The target is an S1 motif domain-containing protein from Actinomycetes.

Target sequence: MSQHKVWQDFLARNSTGSVIDGTVTSVAPFGAFLEVAPGIHALLHASGYTDAPAVGASMPVRILDIDEEKVRLSVAPA

Starting nanobody, numbered sequentially along the chain: DVQLVESGGGLVQPGGSLRLSCAASESDFSLYYMAWYRQGPGEQRELVAVILHRDDTLYADSVKGRFTISRDNAKNMVYLLMSNLRPEDTAVYYCNRVGQGPWGQGTQVTVSS

Modelled complex:
Amino acid sequence: MSQHKVWQDFLARNSTGSVIDGTVTSVAPFGAFLEVAPGIHALLHASGYTDAPAVGASMPVRILDIDEEKVRLSVAPA
Amino acid sequence: DVQLVESGGGLVQPGGSLRLSCAASESDFSLYYMAWYRQGPGEQRELVAVILHRDDTLYADSVKGRFTISRDNAKNMVYLLMSNLRPEDTAVYYCNRVGQGPWGQGTQVTVSS
Repeated sequence: MSQHKVWQDFLARNSTGSVIDGTVTSVAPFGAFLEVAPGIHALLHASGYTDAPAVGASMPVRILDIDEEKVRLSVAPA
Repeated sequence: DVQLVESGGGLVQPGGSLRLSCAASESDFSLYYMAWYRQGPGEQRELVAVILHRDDTLYADSVKGRFTISRDNAKNMVYLLMSNLRPEDTAVYYCNRVGQGPWGQGTQVTVSS
């Protein structure tokens, strides 16, 4: 399945306010990156947590913003 | 499978500049977040720069103002322009899909007089 199809399917199933599971793949001082679908990442900004999540952790997140043109997802802990 | 090949490292004097390159074999490259990481001797790998889209970039405080991440989606390339290099920047540099998937061999940057 092409990544464009994966992205299109994601958009068909999710919108702002959706709660989905994400797996933390990287953590930086400004936030954490989570894989929320195959090859699709979201940014959990550091202002959304007190303690950084552990790499490898699975956690529910709520979609705050989807920028379809820039392929950008922002999330917060659900 | 995604393959990522880092290049452009080398030995440079303090204050010098280098441009690192990352070649990706992935189709649909433009749909991925890409990042540069570095790992110094005895240290954990740390994220130094990320590009979400060509104008959406974030940097670790230790490299802000000195490093610039960019991408060329037509060529499936990510770059890290490093300027005003310091001995503390000595590390193996890796590009990656923000911690997802396999890591390449990296490219060594050594900053010393």

All structures and binding effects here are model predictions, and experiments might show otherwise.

## Positions 31 and 53

Problem: What does Leu31Asn/His53Gln, in the binder's CDR1 and CDR2, do to the starting design?

Solution: The pair is predicted to be severely damaging. Leu31 touches the target's Gln3, His4 and Val71, whereas Asn31 reaches only Gln3. Position 53 shifts from target Lys70 to Val71. Losing leucine's nonpolar surface may matter, though neither mutation is tested alone.

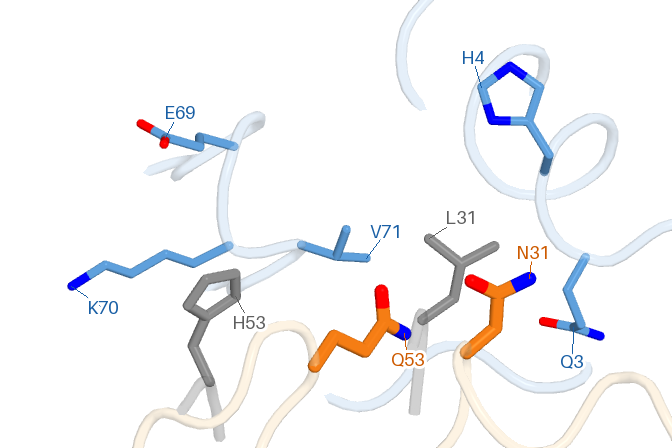
Leu31Asn/His53Gln near target Gln3, His4, Lys70 and Val71, with old side chains gray, new ones orange and target residues blue. Dashes in these pictures mark polar contacts in a single prediction; the text goes by what most predictions agree on, which may be fewer bonds.

## Positions 33 and 53

Problem: How does Tyr33Trp/His53Ser compare with the starting design?

Solution: This variant is predicted to be advantageous and becomes the incumbent. Trp33 keeps tyrosine's contacts with target Phe33 and His41 and adds Ala42, Leu43 and Arg72. One hydrogen bond to the target's Val71 backbone replaces those to His41 and Leu73. Ser53 still touches target Lys70. The larger ring plausibly covers this surface better, but serine may contribute.

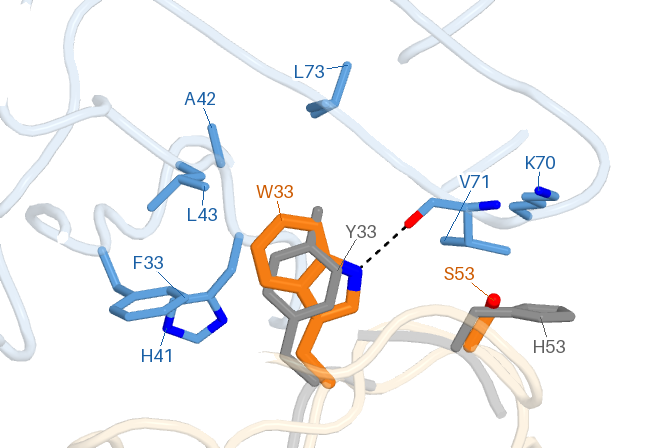
Tyr33Trp/His53Ser beside target Phe33, His41, Ala42, Leu43, Lys70 and Val71.

## Positions 32 and 58

Problem: What follows from Tyr32Met in CDR1 together with Leu58Ile in CDR2?

Solution: The prediction is that they are badly damaging. Met32 still touches target Gln3 but loses tyrosine's hydrogen bond to it and its contact with Gly39. Ile58 meets target Phe30 as leucine does, so suspicion falls on position 32.

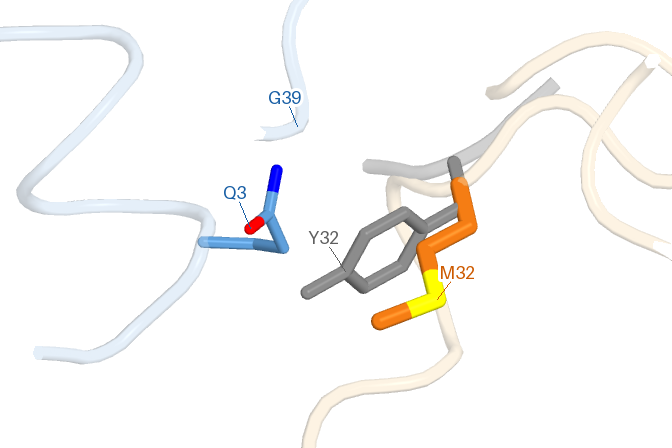
Tyr32Met with target Gln3 and Gly39.

## Position 32

Problem: What about Tyr32Leu alone?

Solution: It is predicted to be severely damaging. Leucine forfeits the same target Gln3 hydrogen bond and Gly39 contact. Binder Ser53 and Arg54 gain hydrogen bonds to the target's backbone, but these do not compensate. The site apparently needs tyrosine's long, flat ring or its hydroxyl.

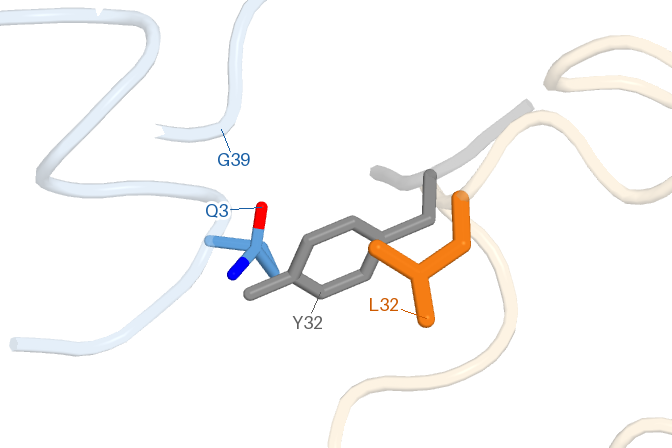
Tyr32Leu with target Gln3 and Gly39.

## Positions 52 and 97

Problem: How does Leu52Ile/Arg97Thr, in CDR2 and CDR3, fare?

Solution: The variant is predicted to be damaging. Ile52 retains the contact with target Arg72, while Thr97 loses arginine's glancing touch on His41. Elsewhere, binder Tyr32 leaves target Gly39, and binder Gln100 loses its hydrogen bond to Glu35. The harm may be indirect.

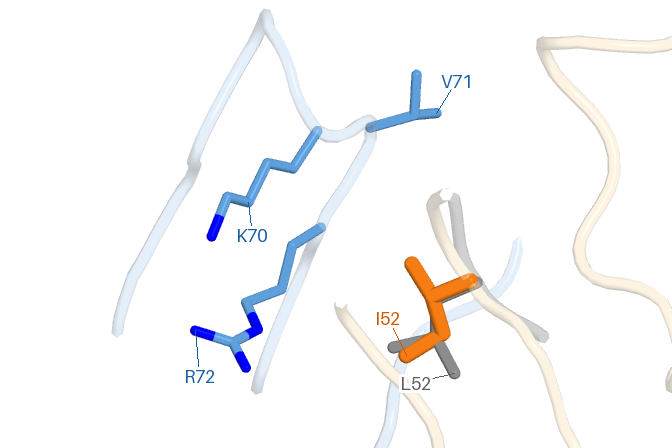
Leu52Ile near target Lys70, Val71 and Arg72.

## Positions 58 and 99

Problem: What happens with Leu58Met/Gly99Asn?

Solution: A strongly damaging effect is predicted. In the incumbent, Leu58 rests against target Phe30, and Gly99 in CDR3 grazes Thr25. The variant cannot be placed reliably on the target, so its contacts offer no explanation.

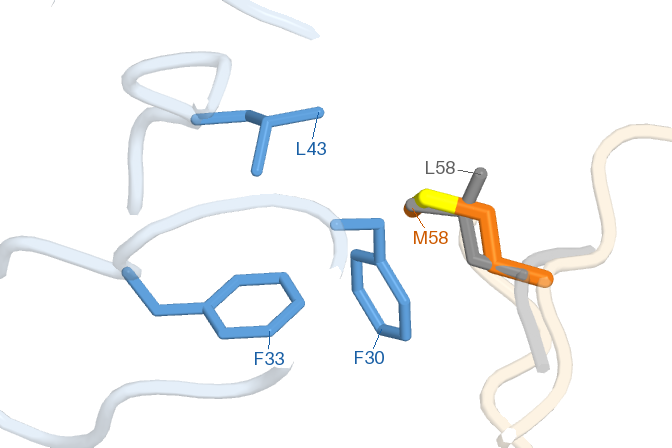
Leu58Met near target Phe30, Phe33 and Leu43.

## Position 100

Problem: Gln100 in CDR3 hydrogen-bonds to target Glu35 and touches His41. What does Gln100Val do?

Solution: Valine is predicted to be advantageous, and the new incumbent carries it alongside Trp33 and Ser53. It exchanges those contacts for one with target Thr25. Binder Val98 also gains a backbone hydrogen bond to target His41, and binder Leu58 reaches target Phe33. A compact side chain may seat the loop better, outweighing the lost polar contact.

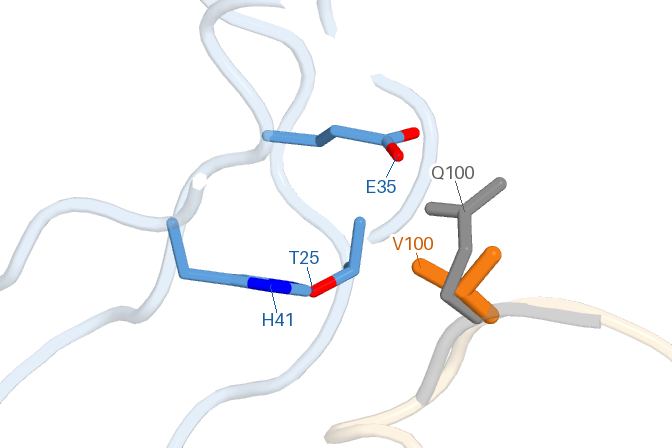
Gln100Val among target Thr25, Glu35 and His41.

## Position 28

Problem: What is the effect of Asp28Ser in CDR1?

Solution: It is predicted to be tolerated, without displacing the incumbent. Asp28 touches target Gln3 and hydrogen-bonds to its backbone, while serine makes no lasting contact. That bond, near the target's N-terminus, seems dispensable.

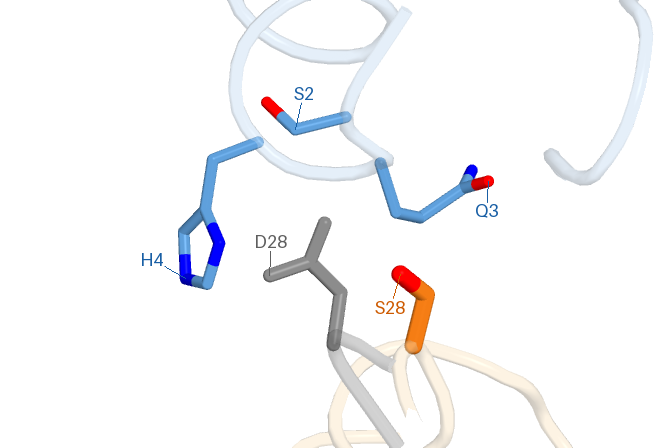
Asp28Ser near target Ser2, Gln3 and His4.

## Position 54

Problem: How does Arg54Lys in CDR2 compare?

Solution: The predicted effect is neutral, so arginine stays. Lysine preserves the positive charge but loses arginine's contact with target Lys70, which apparently contributes little.

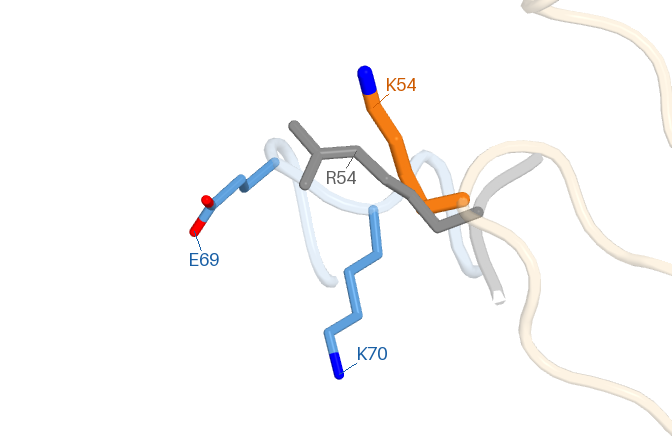
Arg54Lys beside target Glu69 and Lys70.

## Position 99

Problem: What does Gly99Thr do by itself?

Solution: This mutation is predicted to be severely damaging. Glycine only brushes target Thr25, yet threonine leaves no dependable binding pose. Together with the Asn99 variant, this suggests that CDR3 needs glycine's small size or backbone freedom here.

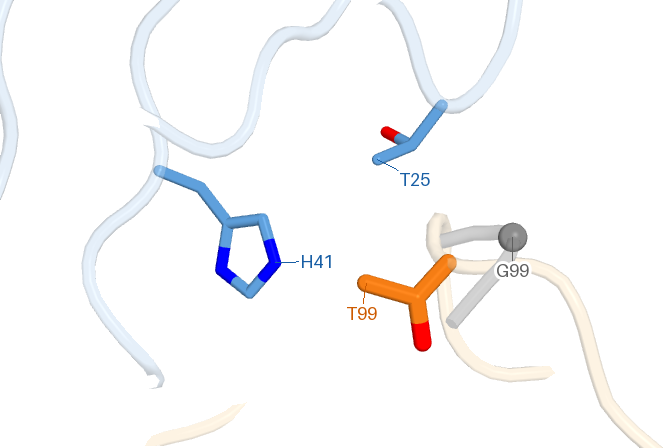
Gly99Thr near target Thr25 and His41.

## Positions 56 and 98

Problem: Where does Asp56Gly/Val98Ile, in CDR2 and CDR3, leave the design?

Solution: The pair is predicted to be tolerated, and the incumbent stands. Gly56 gives up the salt bridge to target Arg72. Ile98 preserves valine's backbone hydrogen bonds to target Thr25 and His41 and its contacts with Phe33 and His41. The salt bridge looks optional, unless isoleucine offsets its loss.

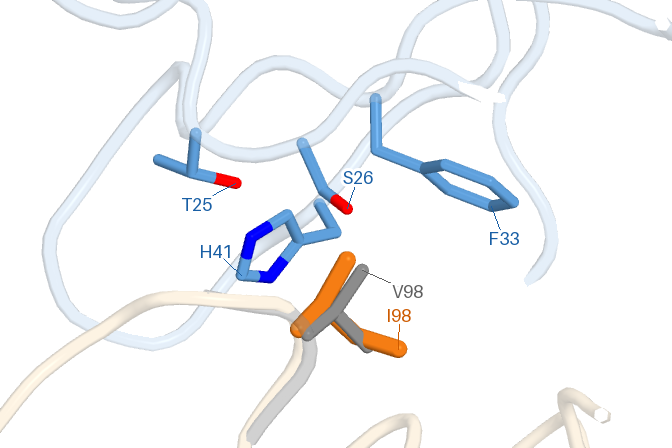
Val98Ile beside target Thr25, Ser26, Phe33 and His41.

## Positions 31 and 32

Problem: How does CDR1 respond to Leu31Arg/Tyr32His?

Solution: The combination is predicted to be highly damaging. Arg31 keeps leucine's contacts with target Gln3 and His4 and adds a hydrogen bond to His4. His32, however, loses the target Gln3 hydrogen bond and Gly39 contact, as methionine and leucine do. A smaller aromatic ring seems insufficient, though arginine may share the blame.

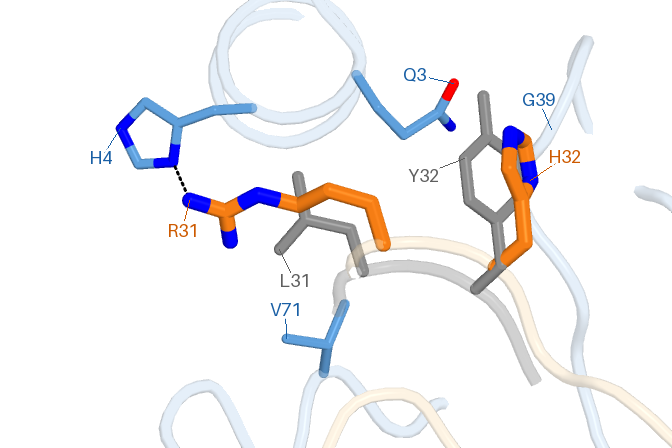
Leu31Arg/Tyr32His near target Gln3, His4, Gly39 and Val71.

## Positions 58 and 97

Problem: What comes of Leu58Phe/Arg97His?

Solution: Both together are predicted to be tolerated, and neither is carried forward. Phe58 keeps target Phe30 and trades Phe33 for Leu43, while binder Leu47 loses target Ala28 and Phe30. His97 drops the salt bridge to target Glu35 that arginine makes in this incumbent. Gains and losses may cancel.

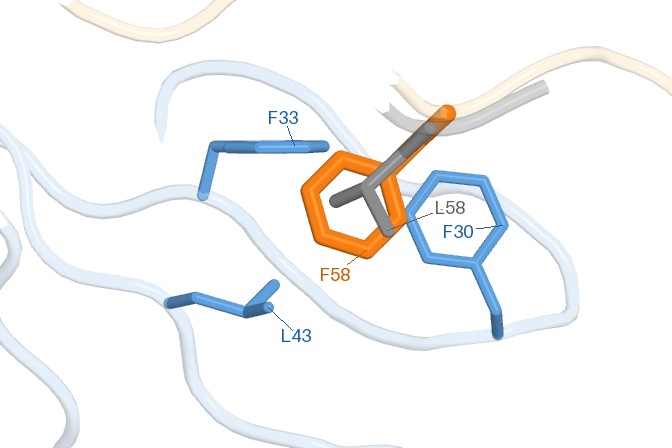
Leu58Phe among target Phe30, Phe33 and Leu43.

## Positions 31 and 52

Problem: What does Leu31Phe/Leu52Phe do?

Solution: The variant is predicted to be advantageous, and both mutations join the incumbent. Phe31 keeps target Gln3 and exchanges His4 for the hydrophobic Trp7, Ile40 and Val71. Phe52 retains target Arg72 and adds Phe33. Aromatic rings plausibly fill both sites more completely than leucine, though their separate contributions are unknown.

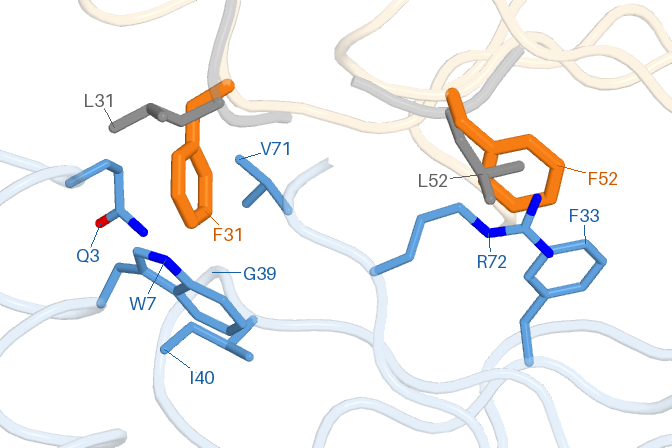
Leu31Phe/Leu52Phe with target Gln3, Trp7, Phe33, Ile40, Val71 and Arg72.

## Positions 52 and 97

Problem: How does Phe52Leu/Arg97Ile compare with this incumbent?

Solution: It is predicted to be severely damaging. Phe52 lies against target Phe33 and Arg72, and Arg97 skims Glu35, Gly39 and His41, but the variant has no reliable placement to compare. Since earlier incumbents carry Leu52, Ile97 is suspect. Like threonine, it branches next to the backbone, which may disturb the base of CDR3.

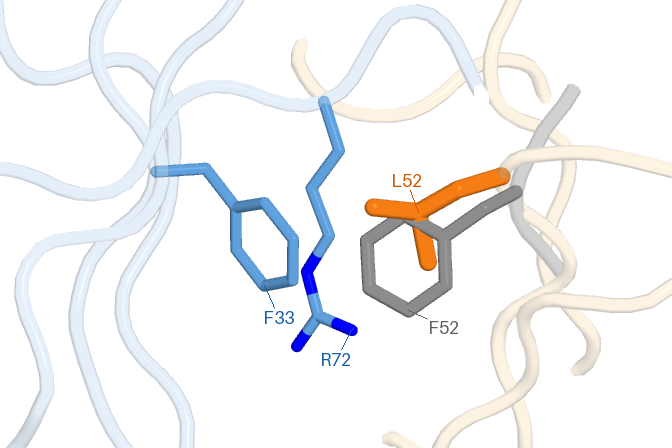
Phe52Leu beside target Phe33 and Arg72.

## Positions 52 and 53

Problem: What is the outcome of Phe52Asp/Ser53Lys in CDR2?

Solution: A heavily damaging effect is predicted, and the incumbent remains. Asp52 forms a salt bridge with target Arg72 but loses Phe33. Lys53, replacing a serine with little contact, touches target Lys70 and hydrogen-bonds to the Glu69 backbone. Meanwhile binder Trp33 loses target His41, Ala42 and Leu43. The polar gains apparently cannot repay the lost packing.

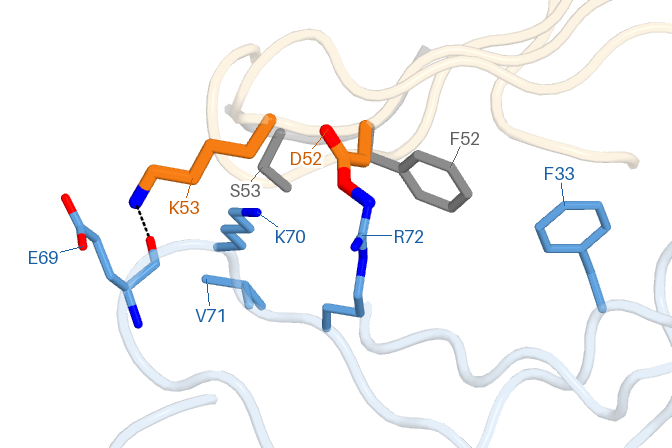
Phe52Asp/Ser53Lys near target Phe33, Glu69, Lys70, Val71 and Arg72.

## What the predictions favor

The best design carries Leu31Phe/Tyr33Trp/Leu52Phe/His53Ser/Gln100Val. It has a confidently modelled interface and is predicted to be far better than the start.

Final sequence: DVQLVESGGGLVQPGGSLRLSCAASESDFSFYWMAWYRQGPGEQRELVAVIFSRDDTLYADSVKGRFTISRDNAKNMVYLLMSNLRPEDTAVYYCNRVGVGPWGQGTQVTVSS

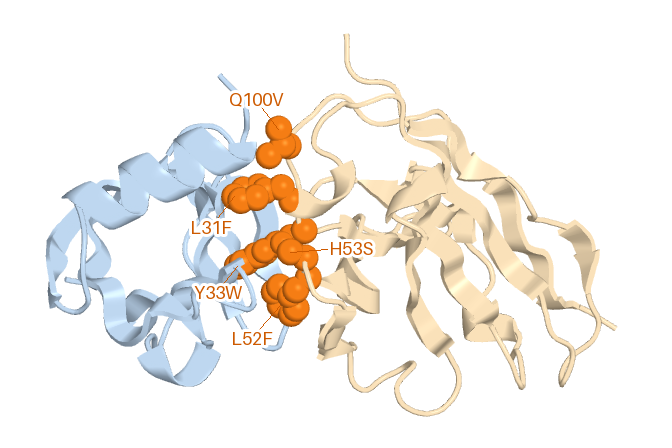
The final complex, with the target pale blue, the binder pale orange and side chains that differ from the start as orange spheres.

The predictions favor large aromatic binder residues: Phe31 against target Trp7, Ile40 and Val71; Trp33 across target Phe33, His41, Ala42 and Leu43; and Phe52 against target Phe33 and Arg72. They also favor keeping binder Tyr32 beside target Gln3 and Gly39. Its hydrogen bond is absent from the final model, so its shape may matter most.

In CDR3, they favor valine or isoleucine at 98, with its backbone bonded to target Thr25, then glycine at 99 and a compact valine at 100. Serine suffices at binder position 53. Binder Tyr37 hydrogen-bonds to target Ser26, and binder Leu47 and Val50 cover target Phe30 and Phe33, but these three are never varied.

The polar contacts of binder Asp28, Arg54 and Asp56 appear negotiable. The predictions argue against replacing Tyr32 or Gly99 and, less firmly, against threonine or isoleucine at 97 and against trading hydrophobic packing at 31 or 52 for polar contacts.